Student: The target is the damage-inducible protein DinB from Flavobacteriaceae: MKASDLPEIEYPQFYKPYIIALKDLELDQILVHSKSSFLETLSLLKETDLNFRYAKGKWSVAELLIHIIDTERIFQYRVLRLARNDKTKLPGFEQDDYINFSNAENRTLESLIQEFDVVRDSSILLKESLTQSSLEYMGNVSGGSMSVRAILFMLAGHVVHHEKILRERYLNL

The starting minibinder is: VSDAFSEAEREQFRRYFRRRRREYGLNSPDELLDDFEVHIGPINNAAALRAYFQWLFDNDDLDR

A model of the two together, with the target as the first chain:
């Protein structure tokens, strides 16, 4: 299934731009492809980049990376629960509050790259463990209805989006 | 403007708007759209979101 084939009833319209950013990538490719692309972009960073903010009030590079990692873990949790046919309503989270408690200023570049690498591999293994039927299971996530496969596409789309932001606004590429 | 977004989306955007004005001093729809892409995510309907932020600047009583 291509990202463009994902039925719109399987995700809130708010998330559509993340799906569009994946173009015609397929579900079996999205996590590996976005991992490789993002790690290549992270290889351009220096330790001194971590505290950089391109404007007042913006996240630092370290904070942006932690946001990506936090979101990956939360989305994995959502994938797991829905894939087990658990119908419990799942809450959202306040991204800025999470960053405020992240201790971002004390992180090293190596530690952040390693953490993303490990967390994405966990996402890939989780996705590989799922049946075709469980990919279509629906649940209530942050007040909206989503399928397991929609969350998996969103996982990749979120990284693709923030990779674009990192390259264009922080690295001027 | 309000017809382009669900009630849940409008509430999310209003909370975001108030926090960014109060805590970061963002004072225009253009500043909010730029910030939104970094801190929230990609924008599906930029014209509608810009119009809604402008409406909030005109009508929300955050500063009162």
């Amino acid at each position: 299934m291509k990202a463009s084939d994902l039925p719109e009833i399987e995700y809130p319209q708010f998330y559509k731009p993340y799906i569009i950013a994946l173009k015609d990538l397929e579900l079996d490719q999205i996590l590996v492809h976005s991992k490789s692309s993002f790690l290549e972009t992270l290889s351009l960073l220096k330790e001194t980049d971590l505290n950089f903010r391109y404007a007042k009030g913006k996240w630092s590079v370290a904070e942006l990376l932690i946001h990506i990692i936090d979101t990956e873990r939360i989305f994995q949790y959502r994938v797991l629960r829905l894939a087990r046919n658990d119908k419990t309503k799942l809450p959202g989270f306040e991204q800025d509050d999470y960053i405020n408690f992240s201790n971002a200023e004390n992180r090293t570049l190596e530690s952040l790259i390693q953490e993303f690498d490990v967390v994405r591999d966990s996402s890939i293994l989780l996705k590989e463990s799922l049946t075709q039927s469980s990919l279509e299971y629906m649940g209530n996530v942050s007040g909206g209805s989503m399928s397991v496969r929609a969350i998996l596409f969103m996982l990749a789309g979120h990284v693709v989006h923030h990779e674009k932001i990192l390259r264009e606004r922080y690295l001027n590429l | 403007v309000s017809d382009a977004f669900s009630e849940a989306e409008r509430e999310q955007f209003r909370r975001y708007f108030r926090r960014r004005r109060r805590e970061y001093g963002l004072n225009s729809p253009d500043e909010l759209l730029d910030d939104f892409e970094v801190h929230i995510g990609p924008i599906n309907n930029a014209a509608a979101l810009r119009a809604y932020f402008q409406w909030l600047f005109d009508n929300d009583d955050l500063d009162r």

Tutor: All the structures and binding changes we discuss are computed predictions, not observations.

Student: Should I expect the binder mutations R19A/V38H/P42K/N44G to leave binding intact, or change it?

Tutor: Change it, for the worse, by prediction. Neither this design nor the start has a reliable placement on the target, so contacts cannot explain why.

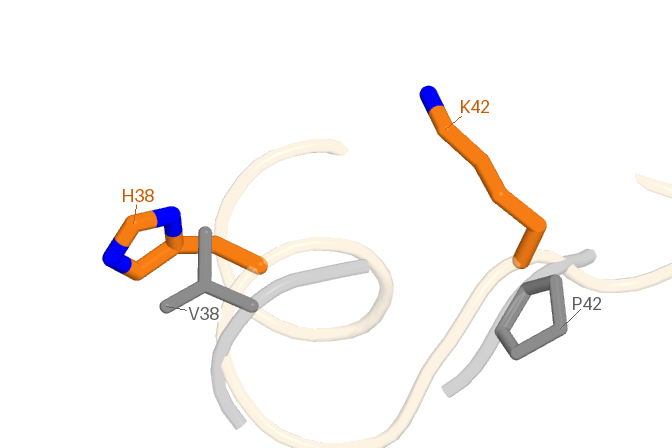
V38H and P42K, with the old binder overlaid on the new pose, old side chains gray and new ones orange; target residues, otherwise blue, are too distant to draw. The close-ups each come from a single predicted structure, whose polar contacts are dashed; the description keeps to bonds found in a majority of the models.

Student: I need a binder at least as good as the start. Does I43W clear that bar?

Tutor: No, it is predicted to fall short. This loop residue becomes a bulky aromatic, and the binding arrangement stays uncertain.

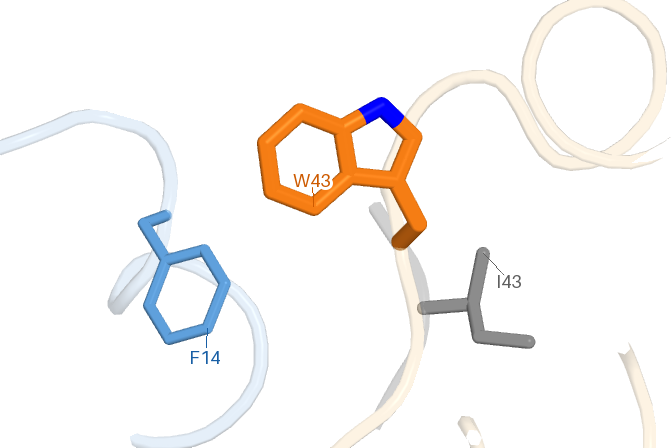
I43W with target F14.

Student: Does H39R compromise binding?

Tutor: Yes, predicted binding suffers. Arginine in the second helix does not settle the binder by itself, so the start remains the running best.

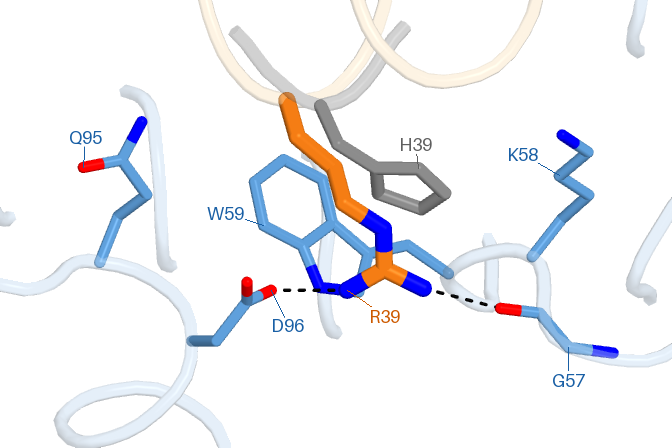
H39R with target G57, W59, Q95 and D96.

Student: What should I expect from F13L/V38A/H39R/G41M?

Tutor: Better predicted binding, making this the running best. A defined interface appears. Binder R39 forms a salt bridge with target D96, lies against W59 and hydrogen-bonds to the G57 backbone, while its own backbone bonds to Q95. The binder's loop residue M41 covers target F14, Y15, P17 and Y18, a largely aromatic patch suited to flexible, nonpolar methionine. In the first helix, L13 also meets target F14, while A38 in the second only grazes the target. No single mutation can take the credit, though R39 apparently needs help from the others.

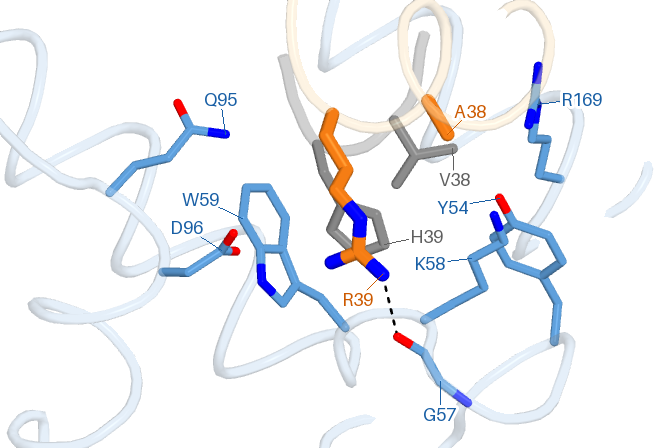
H39R and V38A with target Y54, G57, W59, Q95, D96 and R169.

Student: Is D60G at least as good as that running best?

Tutor: No, it falls short in the prediction. Neither residue in this loop holds a target contact. Binder Q12 loses a hydrogen bond to target S142, but the connection is unclear.

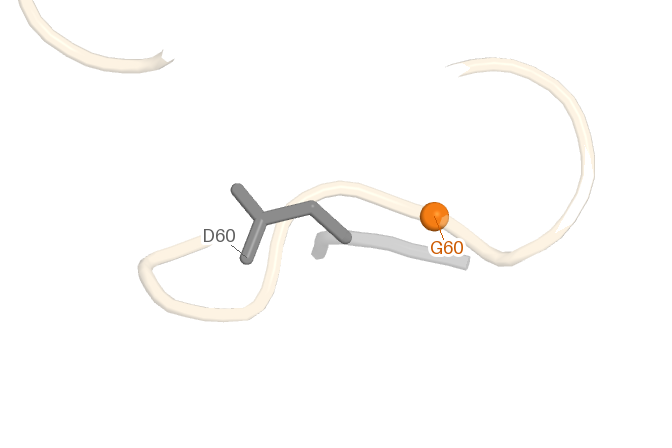
D60G, with no target residue near enough to draw.

Student: Does N44Y compromise binding?

Tutor: Yes, as modelled. The loop tyrosine keeps asparagine's contact with target P17 and adds Q13 and K16, but binder M41 loses P17. The large ring may disturb its neighbor's fit.

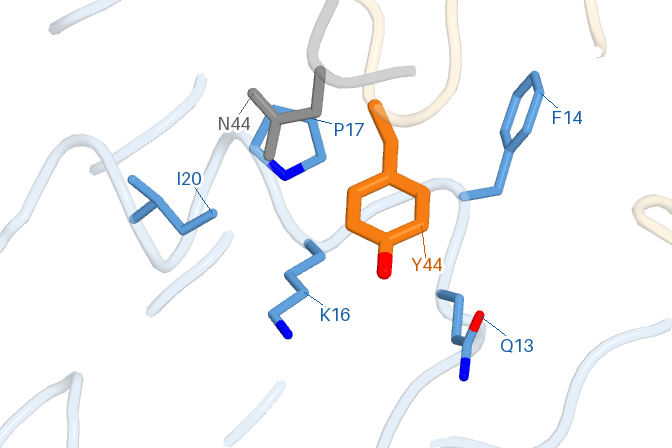
N44Y with target Q13, K16 and P17.

Student: Would N44P leave binding intact, or change it?

Tutor: Change it, for the better, by prediction, so it is carried forward. Proline rests against target F14 as well as P17 and may stiffen the loop. The bond between binder Q12 and the target's S142 side chain goes here too, so that loss need not be decisive.

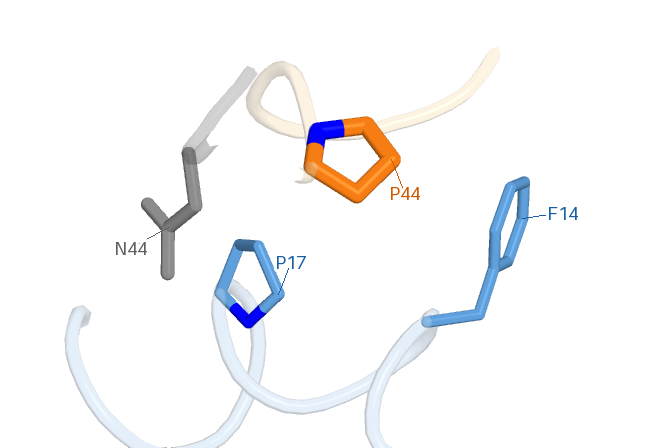
N44P with target F14 and P17, the old binder overlaid on the new pose.

Student: Does F36E/I40T measure up to the running best?

Tutor: No, it is predicted to fall far short, with no dependable placement. In the second helix, F36 leaned on target F14, and the I40 backbone hydrogen-bonded to target Y18. Making both more polar may remove hydrophobic support for this region.

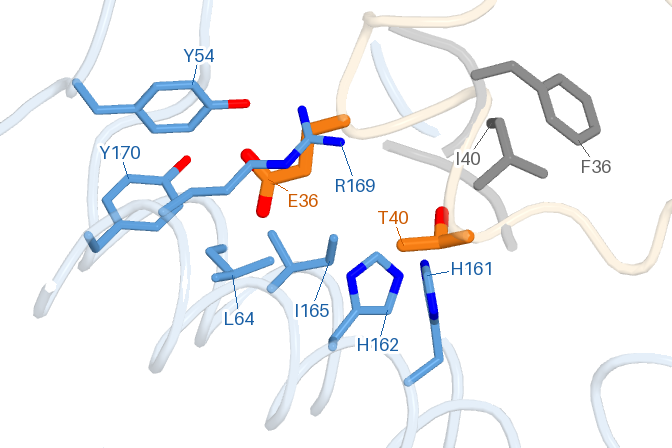
F36E and I40T overlaid on the earlier pose, with target Y54, H161, I165 and R169.

Student: Does Y24P/A38P compromise binding?

Tutor: Yes, severely in the prediction, and the docking becomes uncertain. Binder Y24 touched target G57, and A38 skimmed target Y54, H162, I165 and R169. Both sit in helices, which proline probably disrupts because it cannot donate a backbone hydrogen bond.

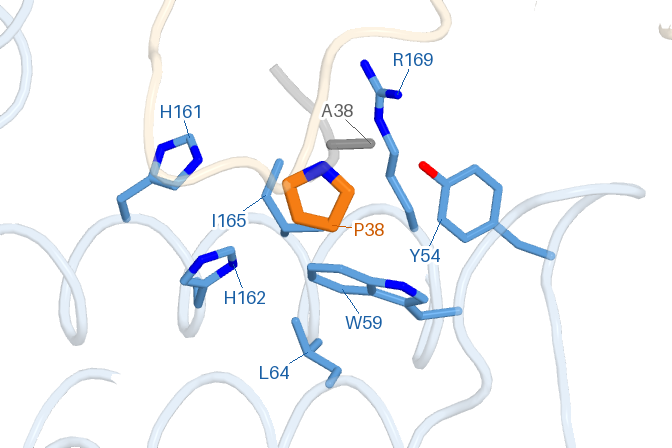
A38P with target Y54, H162, I165 and R169.

Student: Should I expect Q12R/L13F/A38V/M41G to change binding?

Tutor: Yes, it is predicted to be far worse, without a settled interface. Glycine removes the methionine that covered the target's aromatic patch, and arginine replaces the glutamine bonded to the target's S142 backbone. Positions 13 and 38 also grow larger again, so the blame cannot be divided.

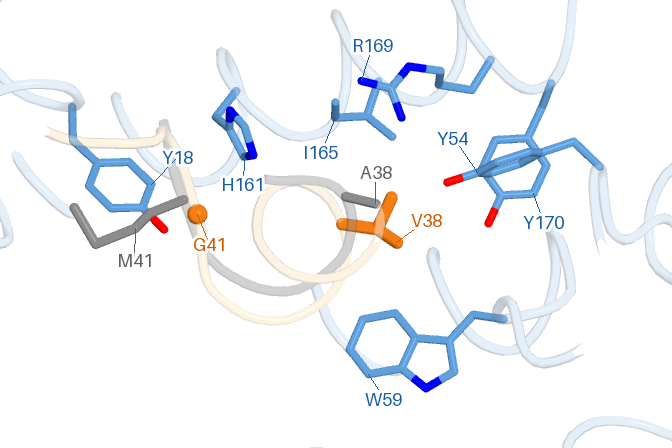
A38V and M41G with target Y18, Y54, I165 and R169.

Student: Does P42M clear the bar set by the running best?

Tutor: No, its predicted binding falls far below it. This loop proline nestled against target P17, Y18 and H161, whereas methionine leaves the placement unresolved. The rigid ring probably provides both a compact fit and the loop's shape.

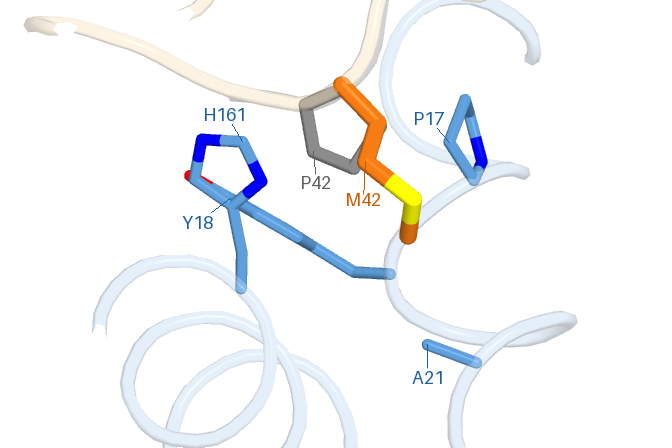
P42M with target P17, Y18 and H161.

Student: Does Q12D/L13F/R20S/M41L compromise binding?

Tutor: Yes, modelled binding weakens. The binder's first helix loses Q12's bond to target S142 and R20's salt bridge to target D96. Binder F13 still meets target F14, but F5 and E9 no longer do, and L41 misses target P17. New contacts from binder Y24 and A38 apparently do not compensate.

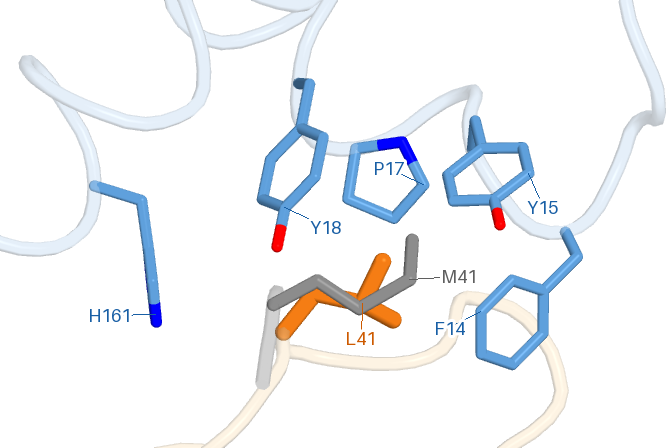
M41L with target F14, Y15, P17 and Y18.

Student: Will A8T/A46P leave binding intact, or change it?

Tutor: Change it, for the better, by prediction, and both mutations join the running best. In the first helix, T8 sits against target G143 as alanine did. Position 46, in the third helix, has no lasting target contact either way. The contacts do not explain this gain.

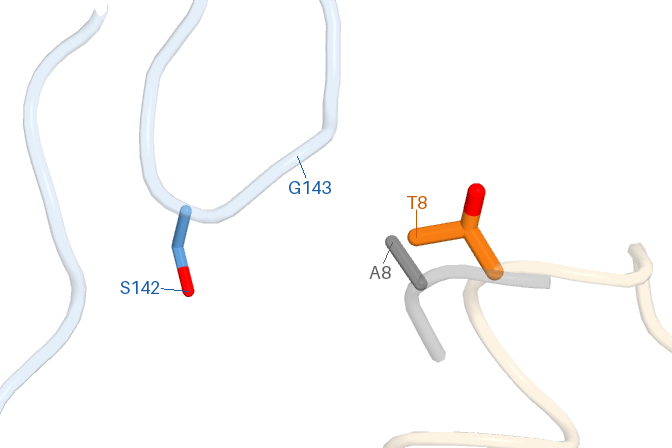
A8T with target S142 and G143.

Student: Is F5Y at least as good as the running best?

Tutor: No, it is predicted to fall short. Either ring in this loop meets target F14, but with tyrosine, binder P44 loses its contact there. The added hydroxyl may shift the shared packing.

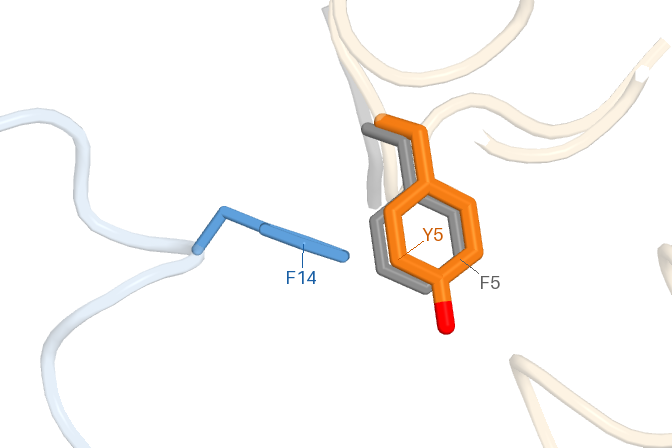
F5Y with target F14.

Student: Does E9D/Q12M/Y24V/P44N compromise binding?

Tutor: Yes, the predicted loss is large. Binder D9 still touches target F14 and V24 meets target G57, but M12 trades the bond to target S142 for contact with F14. N44 gives up target F14, undoing an earlier favorable mutation, and binder P42 loses target Y18. The bond to the target's G57 backbone also passes from binder R39 to R20. Several of these shifts may contribute.

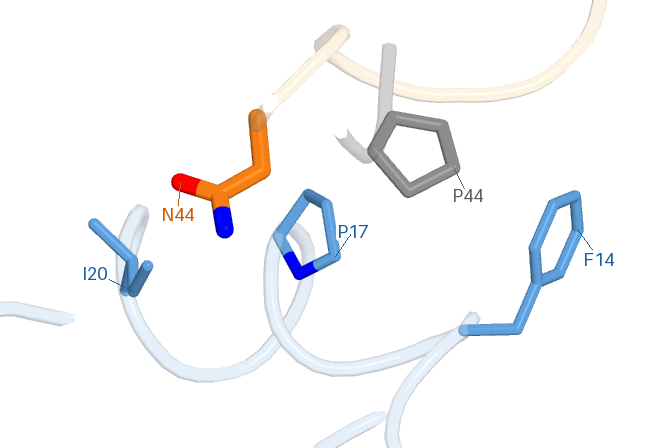
P44N with target F14, P17 and I20.

Student: Should I expect Y24D to change binding?

Tutor: Yes, for the better in the prediction, so it is kept. Tyrosine only brushed target G57 and D96, and aspartate just brushes G57. Elsewhere, binder R19 gains contact with target D96 and A38 with target R169, while F36 leaves target F14. The benefit may come indirectly, from how the helices settle.

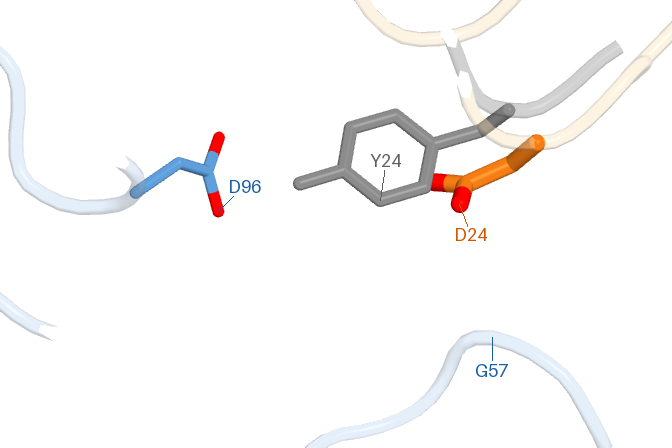
Y24D with target G57 and D96.

Student: Does I40K match the running best?

Tutor: No, it is predicted to fall far short, and has no trustworthy placement. I40 bonded to target Y18 through its backbone, which lysine could also do. The likelier problem is a charge where a hydrophobic side chain supported the fit.

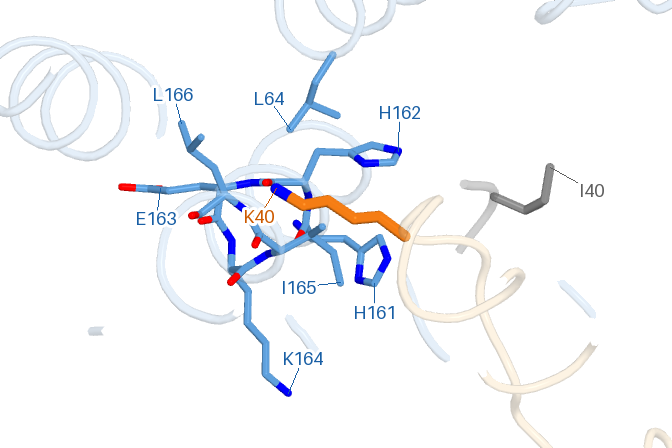
I40K overlaid on the earlier pose, with target H161, H162, K164 and I165.

Student: Does P44E compromise binding?

Tutor: Yes, computed binding declines. Proline's contact with target F14 disappears, and glutamate scarcely reaches target Q13, K16 and P17. A nearby opposite charge seems a poor substitute for compact packing.

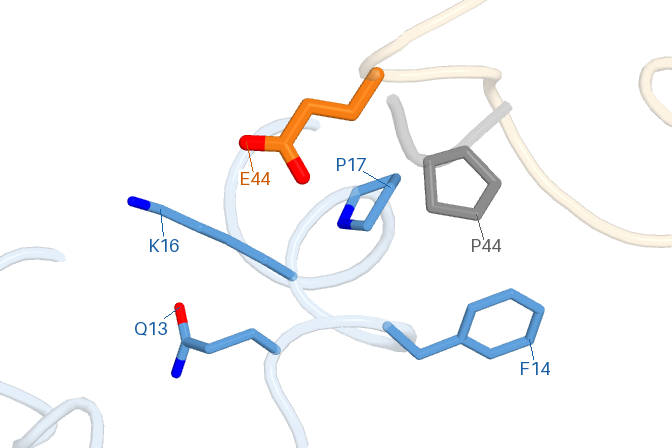
P44E with target Q13, F14, K16 and P17.

Student: Would R20D leave binding intact, or change it?

Tutor: Change it, much for the worse, by prediction. The first helix loses this salt bridge to target D96, and aspartate finds no stable partner. Its negative charge probably adds repulsion.

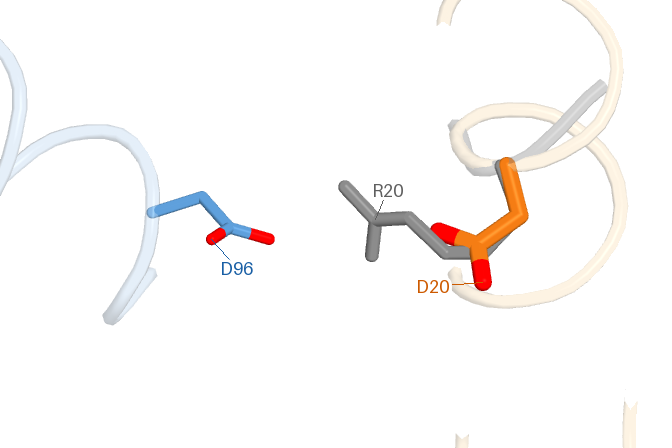
R20D with target D96.

Student: Which design is best overall?

Tutor: The one carrying A8T/F13L/Y24D/V38A/H39R/G41M/N44P/A46P, with a confidently modelled interface and far better predicted binding than the start: VSDAFSETEREQLRRYFRRRRREDGLNSPDELLDDFEARIMPIPNPAALRAYFQWLFDNDDLDR

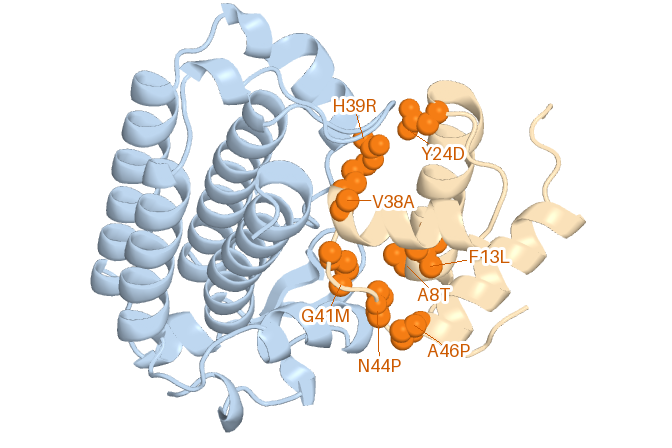
The final complex, target pale blue and binder pale orange, with side chains that differ from the start as orange spheres.

Student: What does this target want from a binder?

Tutor: The predictions favor nonpolar cover for target F14, Y15, P17 and Y18: methionine at binder position 41, prolines at 42 and 44, phenylalanine at 5 and leucine at 13. They also favor arginines at 20 and 39 facing target D96, with binder R19 pairing with target E94, D96 and D97.

Around these, binder Q12 hydrogen-bonds to target S142, the acidic D34 and E37 pair with target R169, and D35 with target K58. A small A38 and hydrophobic I40 complete the fit. Support for positions 5, 20, 40, 42 and 44 comes from single mutations; the rest is inferred from combinations or contacts.

The predictions argue against an acid at 20, polar or charged residues at 40, prolines at 24 and 38 together, and replacing the loop prolines, even with a residue that reaches more of the target.